A leucine on a short helix of CheW, a chemotaxis coupling protein from Nevskiaceae, offers a hydrophobic foothold beside strands rich in charged side chains. This surface is the target of an 87-residue minibinder. Every structure and outcome here is computed rather than measured, with each effect judged from a predicted interface.

Target sequence: MSTAATQAMRRGDSVSRWVCFGAGEQLYGLPILSVQEVLRDVQIEPVPGVAEAVLGVLNLRGNVITVIDLRQRLGVPASTPGADARIVVVEHRGESFGLLVDRVADVRKIIDAAIKPAPEVGADGGAVRVHGIYTCDGIPLILLDPASLIEDMRFVA

Starting binder: NNNFTYYLYFFRVLPKKKGYTVFLVITSWIDNGVKKFEPELVPDGDNEELEKELDEILEELGVGVKTNFTDEEIEELVKKVEEKLKQ

Predicted structure:
Amino acid sequence: MSTAATQAMRRGDSVSRWVCFGAGEQLYGLPILSVQEVLRDVQIEPVPGVAEAVLGVLNLRGNVITVIDLRQRLGVPASTPGADARIVVVEHRGESFGLLVDRVADVRKIIDAAIKPAPEVGADGGAVRVHGIYTCDGIPLILLDPASLIEDMRFVA
Amino acid sequence: NNNFTYYLYFFRVLPKKKGYTVFLVITSWIDNGVKKFEPELVPDGDNEELEKELDEILEELGVGVKTNFTDEEIEELVKKVEEKLKQ
């Protein structure tokens, strides 16, 4: 029993898959089941009077979805989106929202037993709960709770 | 700019197989100045037998790492994989 975690790392015990993306110098992940698609070259229509991290809306095949700026949601300094910027379409409770990220890196298979506890992330836009941190080759991957990205967001009055 | 940076180029939710949701994932990267594309079929859970079956689907379709992968070719691959998943 005491060696189960070590054997899991070597034998593919309970694993999960995560879509990994960046904001600033940090990598974050979302569970693969929460990701519906990854979009390039989309126009966001600004909307007034919403939360600070909300950029606006986009029309995805007739459905209007809200787009959240990951940098602002996490308190990372704002930046003009580069050529690698993507919108990750995330499903939450049967509804979708967009998450603007600096880049989407890959899909990673990680060992659940190796996930370490971590505090919430984010700042002025409200805290974002995390499932934990997984470190590979000294590079941390912060595993985000998809529900917390939108449900815990502070709205402008 | 990042060396050897993988980019998730294409992501599609596919029909379930053996109770698992299946995804087509295409990553791209630059290797010695050449852009590469690698398609993969991954399940939402851990099932080594299913993972091997999914790899065999791509092998049967003759799809491996490519240096060019048009949107039309990708959608054609999606349709072929969907047909194989129903079998």

That leucine is Leu33. The binder's second strand rests on it and on neighbouring Ile32, while its first strand runs past target Val38, Arg40 and Val104. Each step modifies the current lead, initially this starting design.

## Step 1: Positions 6 and 8

Binder tyrosine 6 changes to valine and leucine 8 to aspartate. Tyr6 lies against target Asp106, while Leu8 contacts target Val38 and Val104, pairing backbones with the latter. After both substitutions, predicted affinity is lower. No reliable pose emerges. A charge between valines is plausibly costly, but the substitutions cannot be judged separately.

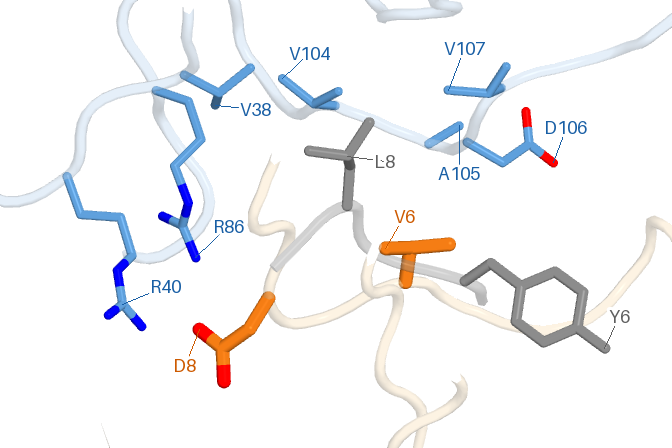
Tyrosine 6 to valine and leucine 8 to aspartate, laid onto the earlier pose, with old side chains gray, new ones orange and target residues, including Val38, Val104 and Asp106, blue. Each close-up shows one of several predicted models, with close polar atoms joined by dashes; a bond that most other predictions lack is treated as absent in the text.

## Step 2: Position 51

Glutamate 51, a binder helix residue salt-bridged to target Arg17 and Lys109, changes to tyrosine. This seems to diminish predicted affinity. The variant's placement is uncertain, but a neutral ring presumably cannot replace those charge pairs.

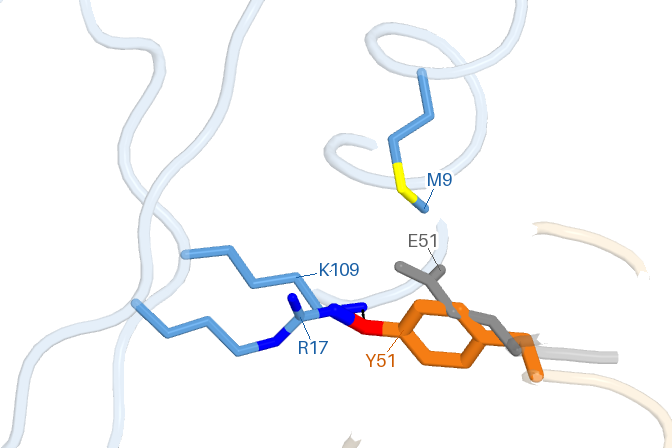
Glutamate 51 to tyrosine, with target Arg17 and Lys109.

## Step 3: Positions 7 and 42

Binder tyrosine 7 changes to lysine and valine 42 to aspartate. Tyr7 grazes target Val104 and Ala105, and Val42 leans on target Arg17. Carrying both, the binder is predicted to bind worse than the current lead. Without a dependable pose, contacts cannot explain why.

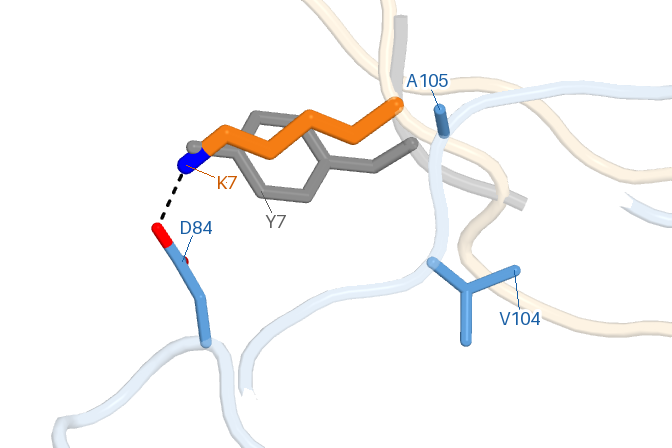
Tyrosine 7 to lysine, with target Asp84, Val104 and Ala105.

## Step 4: Positions 8 and 13

In the binder's first strand, leucine 8 changes to isoleucine and valine 13 to arginine. Leu8 sits against target Val38 and Val104, whereas Val13 hardly reaches target Val35 and Gln36. After these substitutions, predicted affinity is far higher, and this becomes the current lead.

Ile8 keeps the backbone bond to target Val104 and trades Val38 for Asp106. Arg13 hydrogen-bonds to the backbone of target Leu33, pairs backbones with Gln36 and forms a salt bridge with Glu91. This network may secure the strand, although either substitution could contribute to the gain.

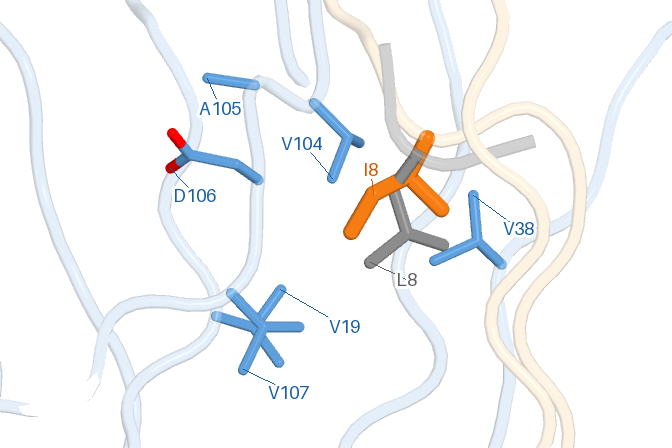
Leucine 8 to isoleucine, with target Val38, Val104 and Asp106.

## Step 5: Position 13

Binder arginine 13, which links target Leu33, Gln36 and Glu91, changes to tyrosine. This appears to diminish computed affinity greatly. No trustworthy pose results, but losing the positive charge facing Glu91 is a likely cause.

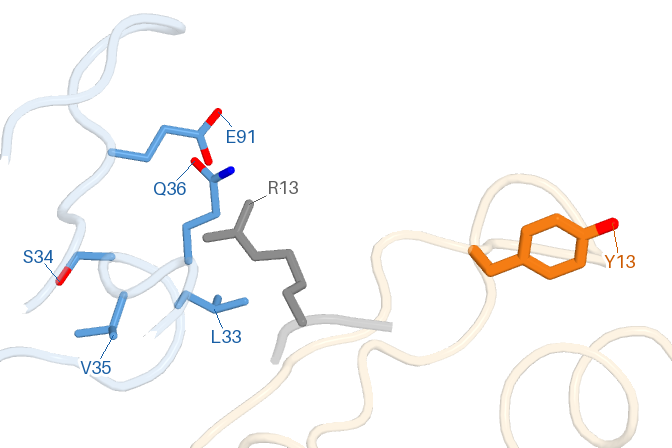
Arginine 13 to tyrosine, laid onto the earlier pose beside target Leu33, Gln36 and Glu91.

## Step 6: Position 8

Binder isoleucine 8, nestled against target Val104 and Asp106, changes to tryptophan. With it, the binder is expected to bind far worse than the current lead. Its placement is unresolved, though such a large ring may crowd the paired strands.

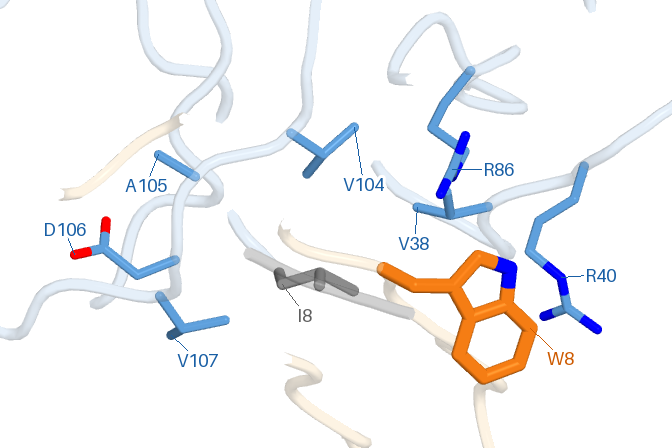
Isoleucine 8 to tryptophan, laid onto the earlier pose beside target Val38, Val104 and Asp106.

## Step 7: Position 13

Binder arginine 13, the partner of target Glu91, now changes to phenylalanine. After this substitution, modelled affinity is much lower. Again no pose is convincing. Like tyrosine, phenylalanine lacks arginine's charge and flexible reach, which probably matter here.

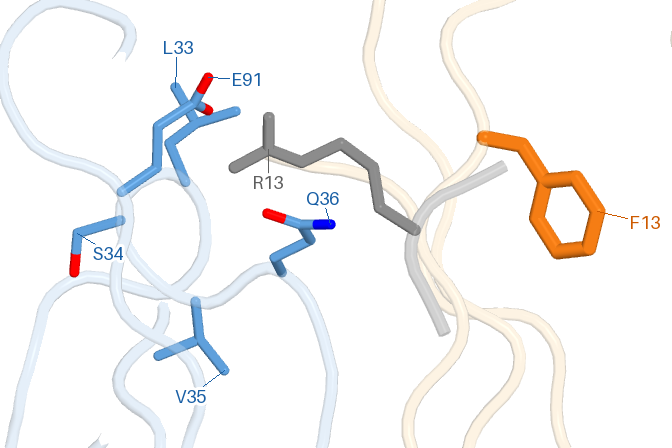
Arginine 13 to phenylalanine, laid onto the earlier pose beside target Leu33, Gln36 and Glu91.

## Step 8: Position 7

Binder tyrosine 7, which brushes target Arg86, Val104 and Ala105, changes to phenylalanine. This seems to leave predicted affinity roughly intact, and the current lead keeps tyrosine. Phe7 settles against target Asp84 and Arg103, and the hydroxyl appears dispensable.

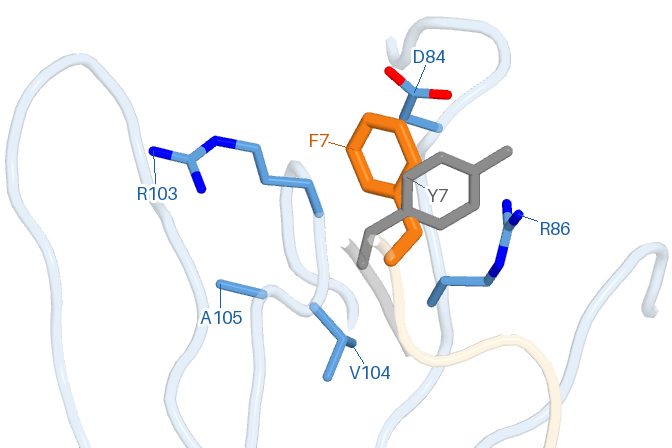
Tyrosine 7 to phenylalanine, with target Asp84, Arg86 and Arg103.

## Step 9: Position 6

Tyrosine 6, in the loop before the binder's first strand, changes to proline. It currently only skims target Ala105. Carrying proline, the binder is predicted to bind better than the current lead and replaces it. Pro6 touches Ala105 just as lightly, so contacts do not explain the gain.

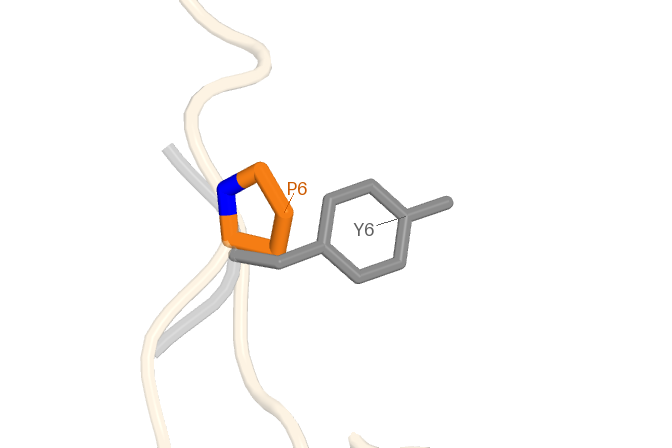
Tyrosine 6 to proline, with no target residue close enough to draw.

## Step 10: Position 13

Binder arginine 13, still bonded to target Leu33, Gln36 and Glu91, changes to histidine. Afterwards, predicted affinity is lower. His13 stays against Gln36 and hydrogen-bonds to the backbone of target Val35, but arginine's bonds are gone. Shorter and mostly neutral, histidine probably makes a poor partner for Glu91.

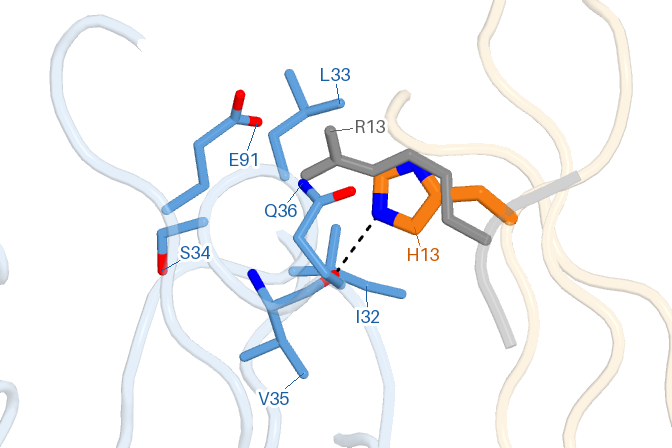
Arginine 13 to histidine, with target Val35, Gln36 and Glu91.

## Step 11: Position 23

Phenylalanine 23, which covers target Ile32 and Leu33 from the binder's second strand, changes to valine. This seems to cut modelled affinity sharply. Val23 reaches only Ile32, suggesting that it buries too little of the hydrophobic helix.

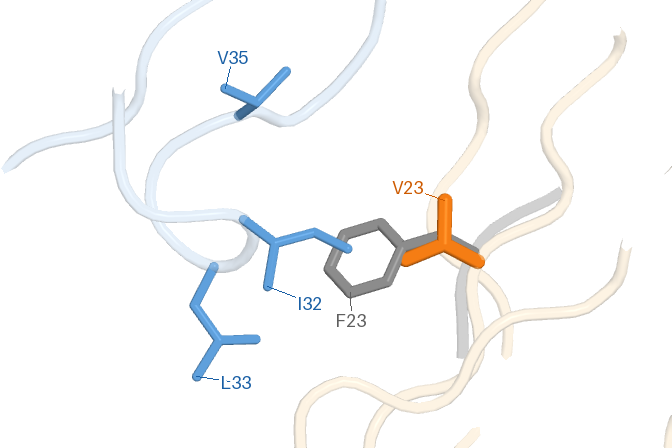
Phenylalanine 23 to valine, with target Ile32, Leu33 and Val35.

## Step 12: Position 44

Aspartate 44, a binder loop residue resting on target Leu33, changes to phenylalanine. With this ring, the binder is expected to bind worse than the current lead. Phe44 touches both Ile32 and Leu33, but binder Pro43 and Glu51 lose target Arg17, and binder Asp46 loses target Val15. The added packing may cost the loop its fit.

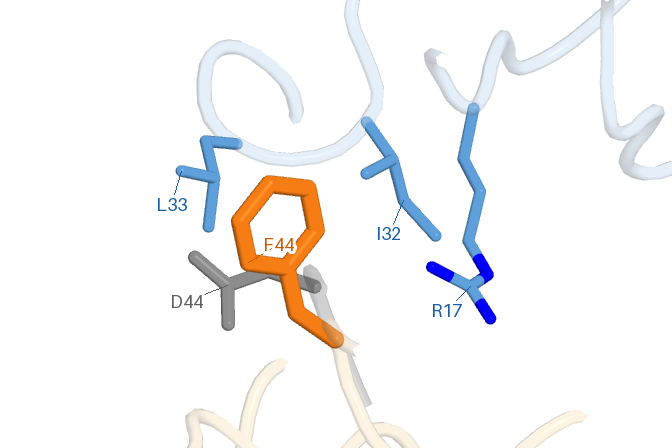
Aspartate 44 to phenylalanine, with target Arg17, Ile32 and Leu33.

## Step 13: Position 6

Binder proline 6, in faint contact with target Ala105, changes to serine. After this substitution, computed affinity is about the same, and proline stays. Ser6 makes the same marginal contact. Proline's rigidity therefore seems unnecessary, and shedding tyrosine's bulk may matter more.

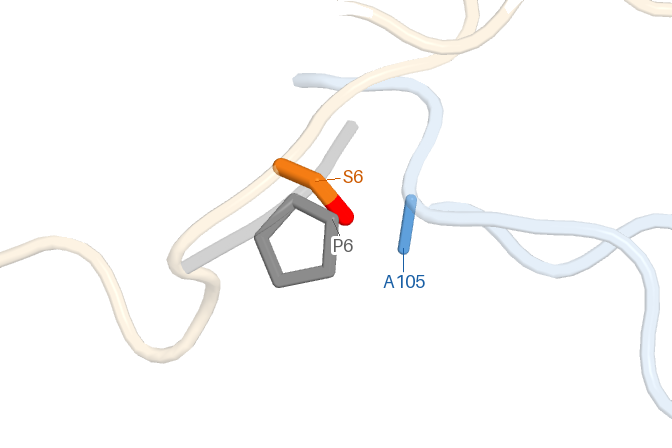
Proline 6 to serine, with target Ala105.

## Step 14: Position 23

Binder phenylalanine 23, lying across target Ile32 and Leu33, changes to isoleucine. This appears to diminish predicted affinity severely. Like valine, Ile23 contacts Ile32 alone. Being hydrophobic is apparently not enough without the ring's size or flat shape.

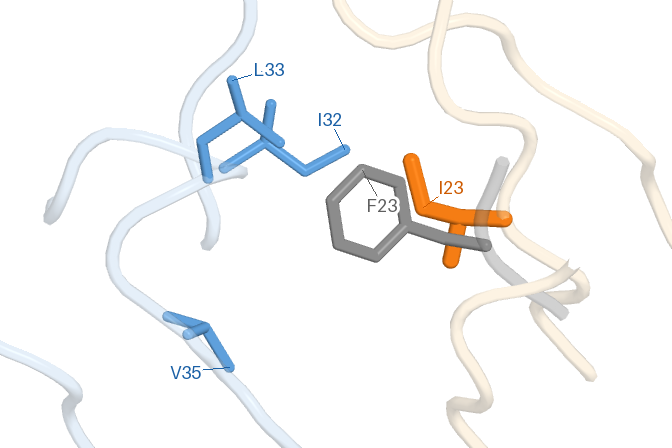
Phenylalanine 23 to isoleucine, with target Ile32, Leu33 and Val35.

## Step 15: Position 9

Binder tyrosine 9, which lies against target Arg40 and makes a backbone hydrogen bond to it, changes to aspartate. Carrying aspartate, the binder is predicted to bind far better than the current lead and takes its place.

Asp9 forms salt bridges with target Arg40 and Arg86, plus a backbone hydrogen bond to Arg86. Matching this basic patch probably drives the gain. Elsewhere, binder Tyr7 gains target Asp84 and Arg103, while binder Lys35 approaches the like-charged Arg86. Binder Phe11 loses target Gln36, and binder Pro43 and Gly45 release target Arg17.

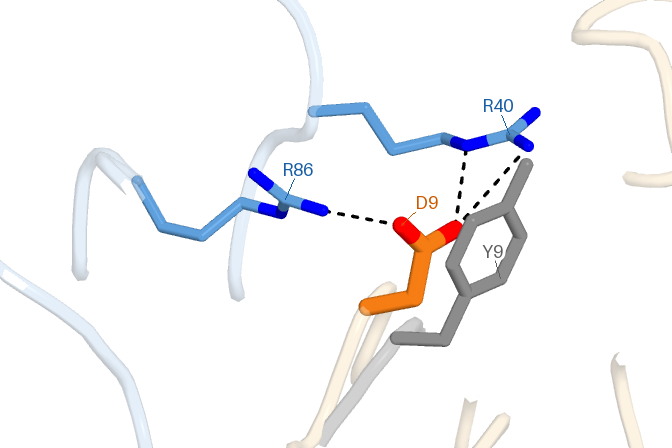
Tyrosine 9 to aspartate, with target Arg40 and Arg86.

## The resulting design

The best design overall comes from step 15. It combines Pro6, Ile8, Asp9 and Arg13, has a confidently modelled interface, and is predicted to bind far better than the start.

Final binder: NNNFTPYIDFFRRLPKKKGYTVFLVITSWIDNGVKKFEPELVPDGDNEELEKELDEILEELGVGVKTNFTDEEIEELVKKVEEKLKQ

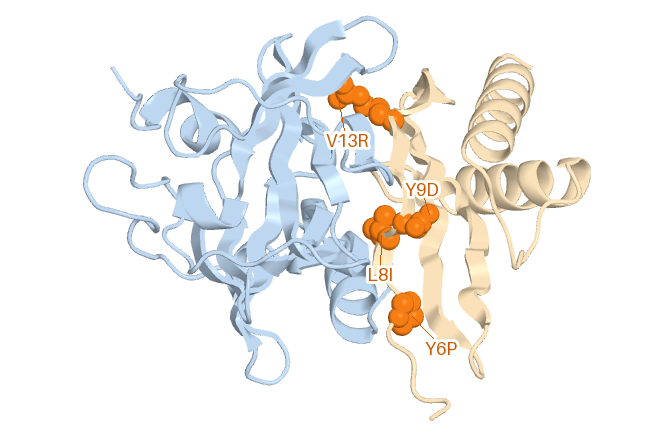
The final complex, with the target pale blue, the binder pale orange and side chains that differ from the start as orange spheres.

## What CheW wants from a binder

The predictions favor a first strand that pairs its backbone with target Val104, Val38 and Gln36 and matches the charges alongside. On the binder, that means an acid at position 9 for target Arg40 and Arg86, and arginine at 13 for target Glu91. In the final model, binder Arg12 also pairs with target Glu37, binder Asp46 with target Arg17 and Lys109, and binder Asp71 with target Arg40, though these positions are untested.

For packing, the predictions favor a medium aliphatic side chain at binder position 8 and phenylalanine at 23, against the target helix. Binder Phe11, also untested, covers a patch including target Val19, Ile32 and Val38. There is more freedom at binder position 6, which takes proline or serine, and at 7, which takes tyrosine or phenylalanine.

They disfavor aromatic residues at binder position 13, tryptophan at 8, valine or isoleucine at 23, and rings replacing the acids at 44 and 51. Aspartate at 8 is also suspect, though it appears only alongside another substitution.